The target is an ABM domain-containing protein from Streptomycetaceae. Its site combines a hydrophobic patch of strand residues with neighbouring helices and an arginine-bearing loop, and the binder is a nanobody. All structures and binding effects here are inferred by computation, and none is measured.

Target sequence: MTAGAIEVVLYHLSDDPDRVLPAYHEASRRMAGTAGLLGNKLLHALGEPRSYVVVSRWTGWEAFTAWESGPAHKDQTAPLRPLRDTARDRPFEIYRELASYPGDRVVTPAADVTEGV

Starting nanobody, numbered sequentially along the chain: QVQLQESGGGLVQPGGSLRLSCAASGFTDNQIVMSWVRQAPGEGREWVSSIFIESDVTYYDDSVKGRFTIARDNVKNTLYLLMDSLKSDDTAVYYCTTFYWDDEDLDFDHVWGQGTQVTVSS

The predicted pose of the binder on its target:
Amino acid sequence: MTAGAIEVVLYHLSDDPDRVLPAYHEASRRMAGTAGLLGNKLLHALGEPRSYVVVSRWTGWEAFTAWESGPAHKDQTAPLRPLRDTARDRPFEIYRELASYPGDRVVTPAADVTEGV
Amino acid sequence: QVQLQESGGGLVQPGGSLRLSCAASGFTDNQIVMSWVRQAPGEGREWVSSIFIESDVTYYDDSVKGRFTIARDNVKNTLYLLMDSLKSDDTAVYYCTTFYWDDEDLDFDHVWGQGTQVTVSS
Repeated sequence: MTAGAIEVVLYHLSDDPDRVLPAYHEASRRMAGTAGLLGNKLLHALGEPRSYVVVSRWTGWEAFTAWESGPAHKDQTAPLRPLRDTARDRPFEIYRELASYPGDRVVTPAADVTEGV
Repeated sequence: QVQLQESGGGLVQPGGSLRLSCAASGFTDNQIVMSWVRQAPGEGREWVSSIFIESDVTYYDDSVKGRFTIARDNVKNTLYLLMDSLKSDDTAVYYCTTFYWDDEDLDFDHVWGQGTQVTVSS
């Protein structure tokens, strides 16, 4: 099953953002360079102040499961595992990306270069 | 504590058929996906097919699509791979594996069976 990017959502629960952010940064540092990892992000639920979500994107199911089966997996997830949302029956969801659109500006001809100020 | 045991492998001529079985035992409440993976001598492991446990949605590698069928018997907790139109390139050890959530580790994990040999020989 190699079709399309896979998004893996992991739910976390904490009263203290100062526990979540460092754990996320450490796990992400350990995962840097993982084959097939397209990136990850940390989300804070605006309507549920204790709820935090880490979303990882993978080139496909095979890349995700190869990482999960690999020797580094448990050490890489260790900083976040104590924060998993155990009040949920399943603290995860797994999605296949069916479509996406960039939100980028329309590119104009002749290399319109704008300085970032 | 999930254990997987494959059976049903053997020697078959090109164009022949086999049915592989994978019996699962132990606690299986958190299984997400069961899969068949194969490995030919001197090669890496190659994913063959998967079935998602809750939905029964199935997926196949392009090389086996239309020839292989994955199925699961929920009552017996047994995974099957029905292989038709076998080719010499299908010769491999076939492993059953399950991808699950470990409530103690709060992480994903997997279990592999010991494999069953399929040999397609002209």

At the start, binder F108 in CDR3 sits among target V8, L10, F64, E68, F92 and I94, with binder W101 nearby on target L10, P91 and F92. Binder D105, D107 and D109 meet a basic cluster of target K74, R81 and R84. Binder V33, F52 and F99 gather around target W61.

Step 1, F99W/F108Q, is predicted to be strongly deleterious. Q108 has no stable contact with the target, so the whole set made by the phenylalanine is gone. W99 reaches target F92 and I94, and the pose shifts. A polar amide probably cannot replace the ring on this hydrophobic patch, although the two changes are not separated. The starting sequence remains the working design.

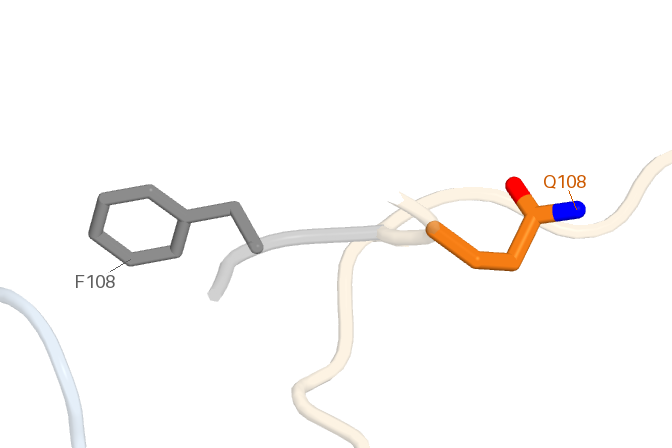
F108Q, with the old binder laid onto the new pose, the old side chain gray and the new one orange; target residues, blue in close-ups, are too distant to be drawn here. These views use one predicted model apiece and draw its polar contacts as dashes; the description keeps to bonds found in a majority of the models.

Step 2 is F52I/F99M/Y100T/L106G, and the predicted effect is positive. M99 still lies against target F64 and E68 but leaves W61, which keeps its contact with binder I52 and gains binder W47 and a hydrogen bond from S50. G106 retains the backbone hydrogen bond to target R84, and position 100 has no lasting contact before or after. Slimmer side chains at 52 and 99 may let the target tryptophan settle against the binder, but no single change can be credited. All four enter the working design.

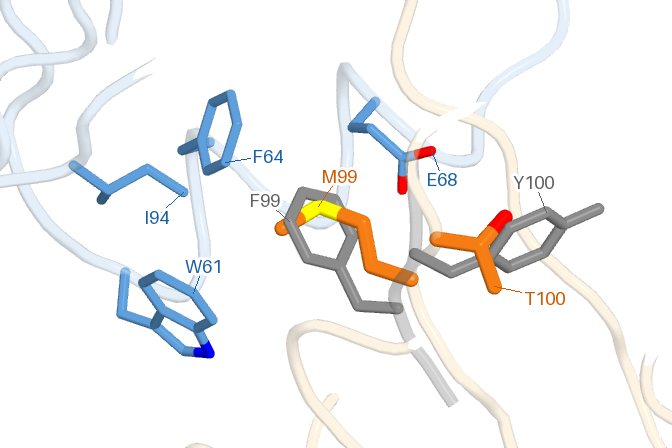
F99M and Y100T, with target W61, F64, E68 and I94.

In step 3, V33I/M99G is predicted to destabilize the complex severely and is dropped. No reliable binding geometry emerges, so only the old contacts offer clues. Glycine removes the side chain that covered target F64 and E68, while isoleucine adds bulk beside target W61. A cavity, crowding or both could be responsible.

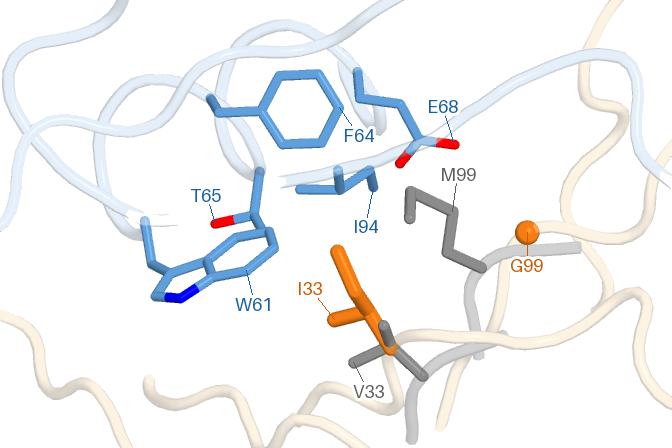
V33I and M99G, with target W61, F64, T65, E68 and I94.

Step 4, I32V/D105Q/F108E/H110Y, is predicted to be highly damaging. The binder cannot be placed with confidence. Glutamate at 108 would bring a charge into the hydrophobic patch, next to the already negative target E68, and Q105 cannot form the aspartate's salt bridges to target K74 and R81. These are plausible costs, and none of the four changes is kept.

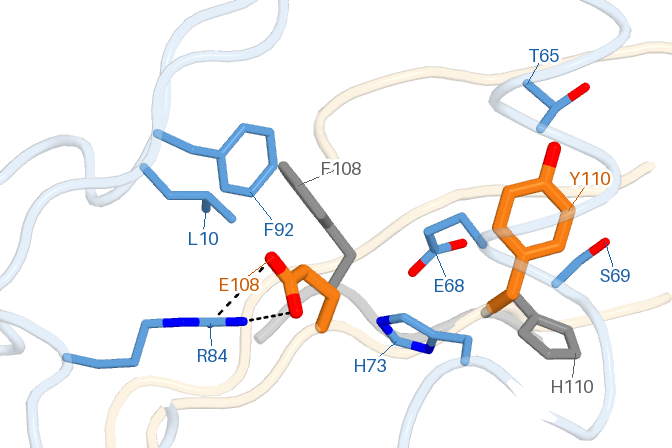
F108E and H110Y, with target residues including L10, E68, S69 and F92.

For step 5, W101S/D105A/G106D/D109W, the predicted effect is strongly negative. Binder W101 had covered target L10, R84, P91 and F92, whereas serine offers a hydrogen bond to the backbone of target D89. A105 gives up its salt bridges. In a shifted pose, D106 pairs with target K74 and W109 rests on target P91, but these new contacts apparently do not repay the losses. The working design stands.

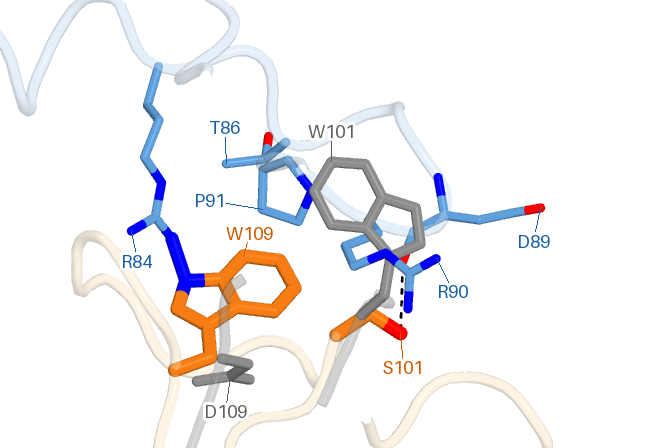
W101S and D109W, with the old binder laid onto the new pose, near target R84, T86, D89, R90 and P91.

Step 6 brings D56G/H110R, which is predicted to be beneficial. R110 keeps the histidine's contact with target S69 and adds a salt bridge to target E68. Position 56, in CDR2, makes no persistent contact in either form. The ion pair is the visible difference, but the gain could also come from removing the histidine or from the glycine's effect on its loop. Both changes are carried forward.

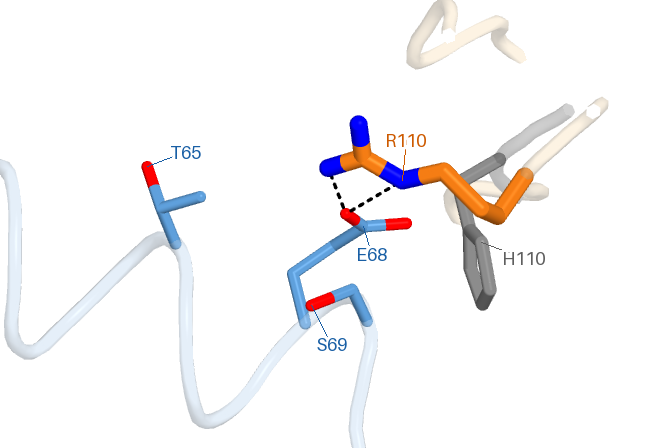
H110R, with target T65, E68 and S69.

In step 7, Y59M/F108A is predicted to be deleterious and is not kept. A108 preserves the backbone hydrogen bond to target K74 and still touches E68, but a methyl group cannot reach target V8, L10, F64, F92 or I94. M59 stays on target W61 and loses R96, and binder D105 loses its salt bridges. This suggests that the backbone bond at 108 is no substitute for filling the patch.

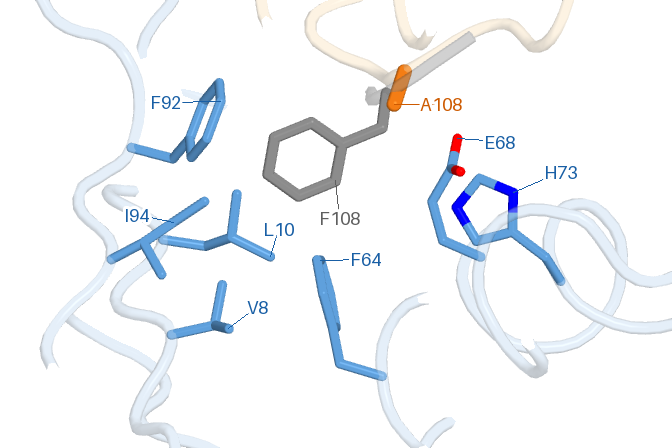
F108A, with target V8, L10, F64, E68, H73, F92 and I94.

Step 8, V33F/R110H, is predicted to destabilize the complex greatly. F33 touches target T65 as well as W61, while binder F108 loses target I94. H110 reduces the salt bridge with target E68 to a hydrogen bond. The contacts change little for so large a penalty, though a ring at 33 may crowd the fit around target W61. Neither change is retained.

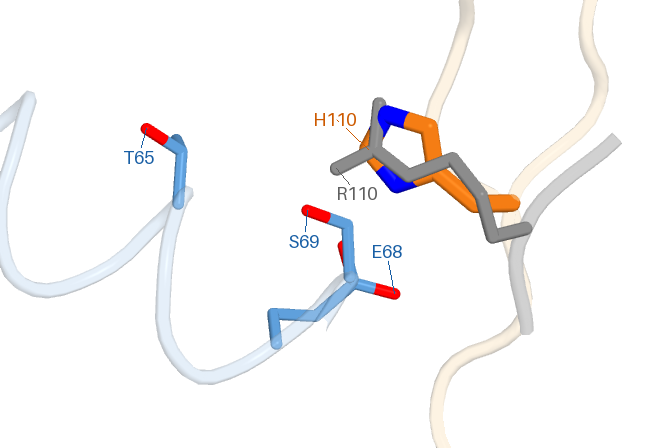
R110H, with target T65, E68 and S69.

Step 9 combines W101L/G106W/F108W/D109N and is predicted to be very damaging. There is no dependable pose to inspect. Both aromatic residues that shared target L10 and F92 are replaced, one by a smaller side chain and one by a larger. Shape may therefore matter as well as hydrophobicity, although the other two changes cloud that reading. The working design is unchanged.

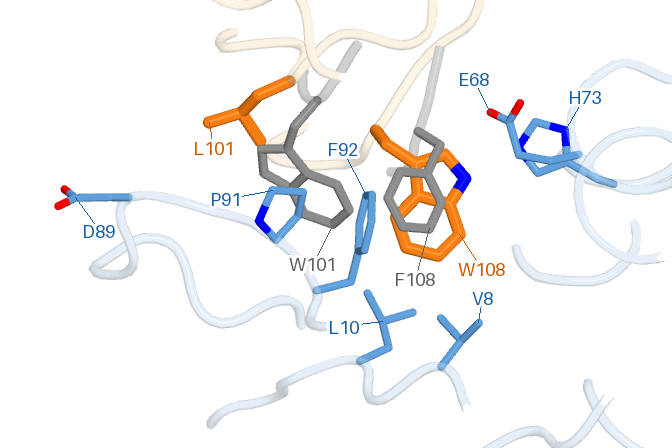
F108W and W101L, with target residues including V8, L10, P91 and F92.

The predicted effect of step 10, F108H/R110N, is sharply negative, and the pair is discarded. The complex has no well-defined arrangement. Histidine keeps a ring at 108, but one that is smaller and more polar, and probably a poor match for target V8, L10 and I94. Asparagine at 110 also gives up the arginine's reach and charge.

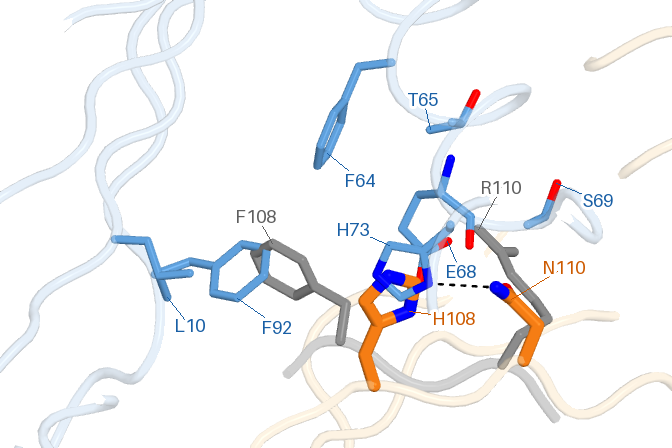
F108H and R110N, with target residues including L10, F64, E68, S69 and F92.

In step 11, M99N/W101M/D109E/R110H is predicted to be severely deleterious. The new contacts are too uncertain to read. Asparagine would put a short polar group where methionine met target F64, and M101 lacks the broad ring that lay across target L10, P91 and F92. Lost hydrophobic coverage is a reasonable inference, and the set is left behind.

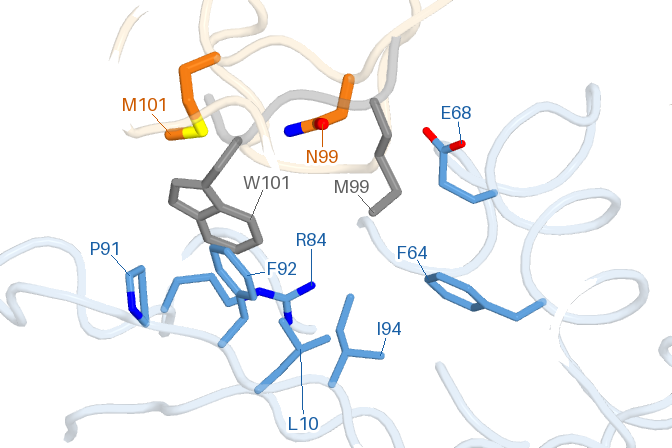
W101M and M99N, with the variant laid onto the earlier design's pose, near target residues including L10, F64, P91 and F92.

Step 12, V33A/V57I, is predicted to stabilize the complex. Alanine still touches target W61, I57 only grazes target R96, and binder R110 now also lies against target E68. Since isoleucine and phenylalanine at 33 both appeared in much poorer variants, a small residue may leave the target tryptophan more room, though a contribution from I57 is possible. Both changes join the working design.

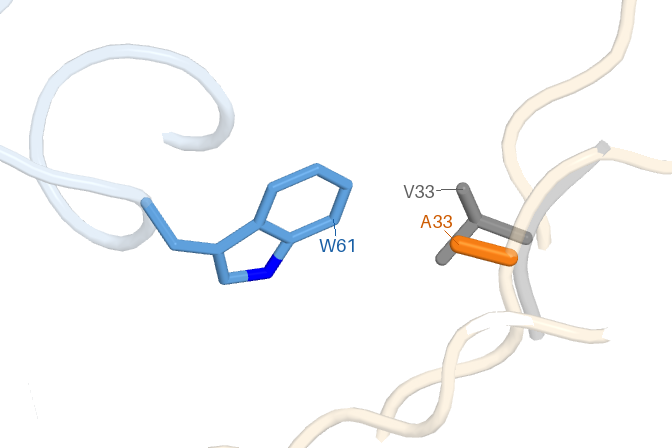
V33A, with target W61.

Step 13 is D103S/R110E, predicted to be neutral. Position 103 loses only a marginal contact with target T86. E110 stays against target S69, but gives up a hydrogen bond to T65 and replaces the salt bridge to E68 with a nearby like charge. The contacts do not explain why this costs so little, and the result argues against treating that salt bridge as essential. The working design keeps D103 and R110.

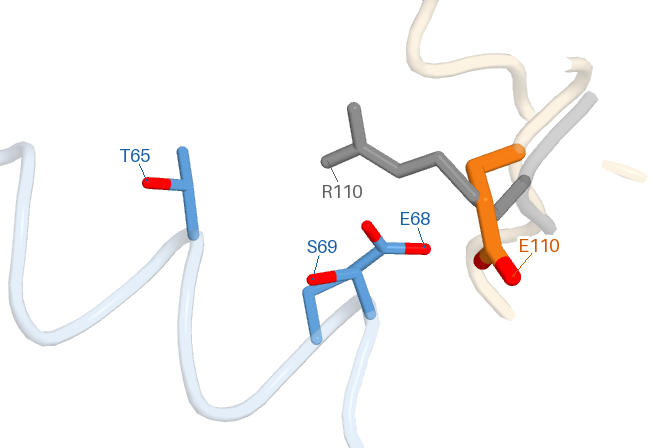
R110E, with target T65, E68 and S69.

In step 14, Y59F/M99R is predicted to be strongly damaging and is set aside. F59 keeps target W61 and adds I6. R99 touches target W61 and F64, hydrogen-bonds to T65 and pairs with E68, while binder R110 loses its own bond to T65 and its packing against E68. The new contacts look attractive, but burying a charge among aromatic rings, in competition with another arginine, may cost more than they return.

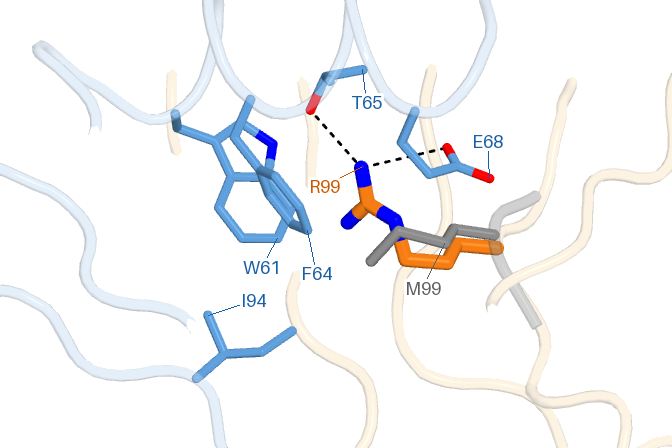
M99R, with target W61, F64, T65, E68 and I94.

Step 15, I52F/G106N, is predicted to be tolerated, with no clear gain. F52 adds target I94 to its contact with W61, and N106 rests on target R84 while keeping the backbone hydrogen bond. The return of phenylalanine at no evident cost hints that F52I was not the main source of the gain in step 2. The working design stays as it is.

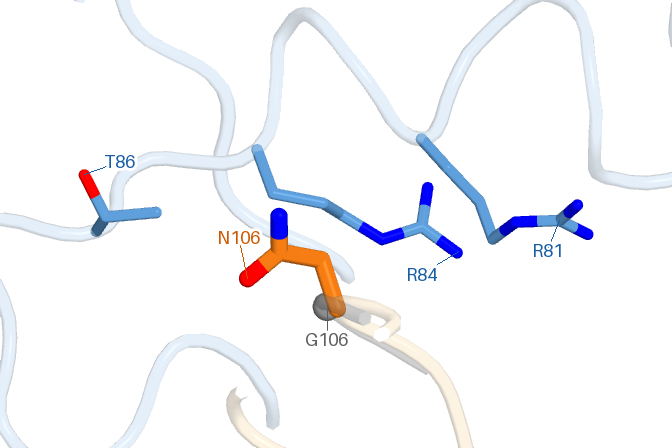
G106N, with target R81, R84 and T86.

For step 16, I32L/G106M, the predicted effect is neutral, and neither change is adopted. L32 meets target F92 as isoleucine did. M106 spreads over target R84, T86 and P91, while binder F108 loses target L10. The backbone bond from 106 to target R84 persists, so this position seems to act mainly through its main chain.

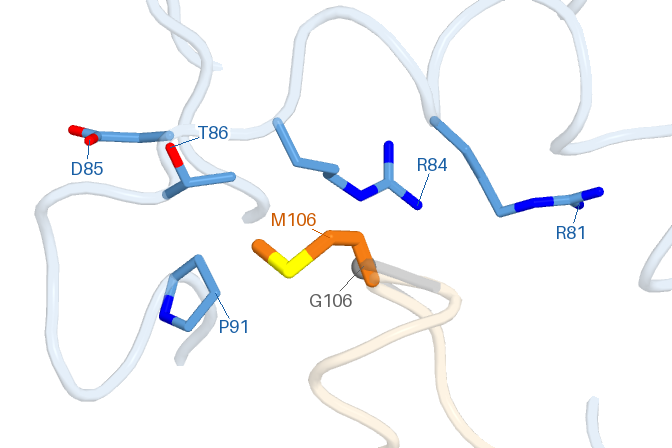
G106M, with target R81, R84, D85, T86 and P91.

Step 17, M99S/R110H, is predicted to destabilize the complex. S99 hydrogen-bonds to target E68 but no longer covers F64, and H110 keeps only target S69. Binder D109 gains a backbone hydrogen bond to target E68. Because position 110 accepted even glutamate, the lost methionine packing is a likely cause, though a cost specific to histidine cannot be excluded. The pair is not carried forward.

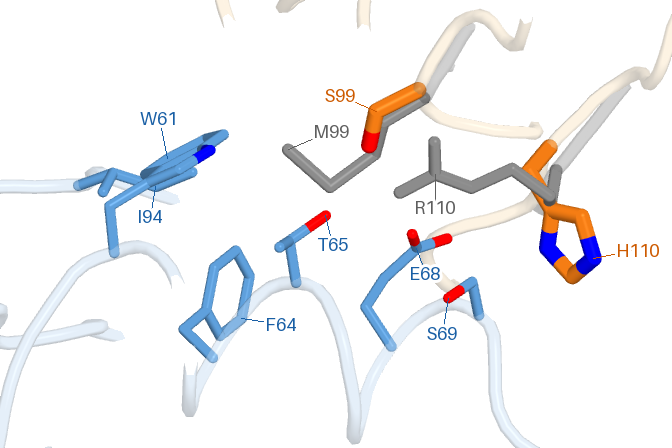
R110H and M99S, with target W61, F64, T65, E68, S69 and I94.

The best design overall is the working design from step 12, carrying V33A/F52I/D56G/V57I/F99M/Y100T/L106G/H110R. Together these changes are predicted to be highly advantageous relative to the start, and the interface is modelled with confidence.

Final sequence: QVQLQESGGGLVQPGGSLRLSCAASGFTDNQIAMSWVRQAPGEGREWVSSIIIESGITYYDDSVKGRFTIARDNVKNTLYLLMDSLKSDDTAVYYCTTMTWDDEDGDFDRVWGQGTQVTVSS

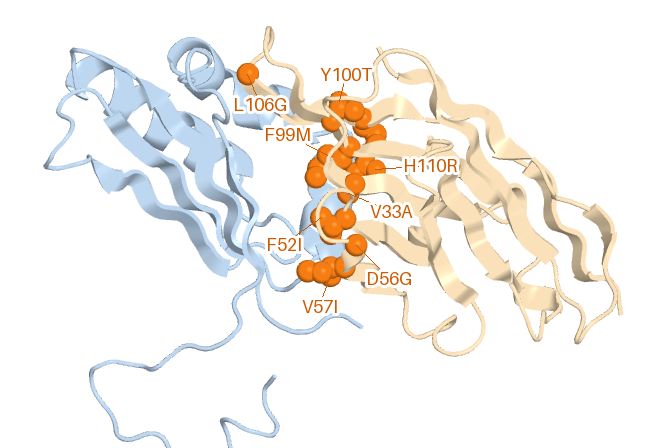
The whole final complex, with the target pale blue, the binder pale orange and the side chains that differ from the start as orange spheres.

The predictions favor a binder that covers the target's hydrophobic patch with two CDR3 aromatics: phenylalanine at 108, against target V8, L10, F64, F92 and I94, and tryptophan at 101, across target L10, P91 and F92. Every variant that replaces either fares worse, though always in the company of other changes. At 99 they favor a flexible, uncharged hydrophobic side chain, methionine, on target F64. Target W61 appears best served by a small residue at binder position 33, with binder W47, S50, Y59 and a hydrophobic residue at 52 around it.

At the polar edge, the favored designs keep acidic D105 and D107 facing the target's K74, R81 and R84 cluster, and binder E54 facing target R90, although D107 and E54 are never varied. Position 106 supplies a backbone hydrogen bond and accepts glycine, asparagine or methionine, while 110 does about as well with glutamate as with arginine. The predictions argue against polar, smaller or larger replacements for F108, loss of the ring at 101, added bulk at 33, and glycine, short polar residues or arginine at 99, even when such changes bring new hydrogen bonds or salt bridges.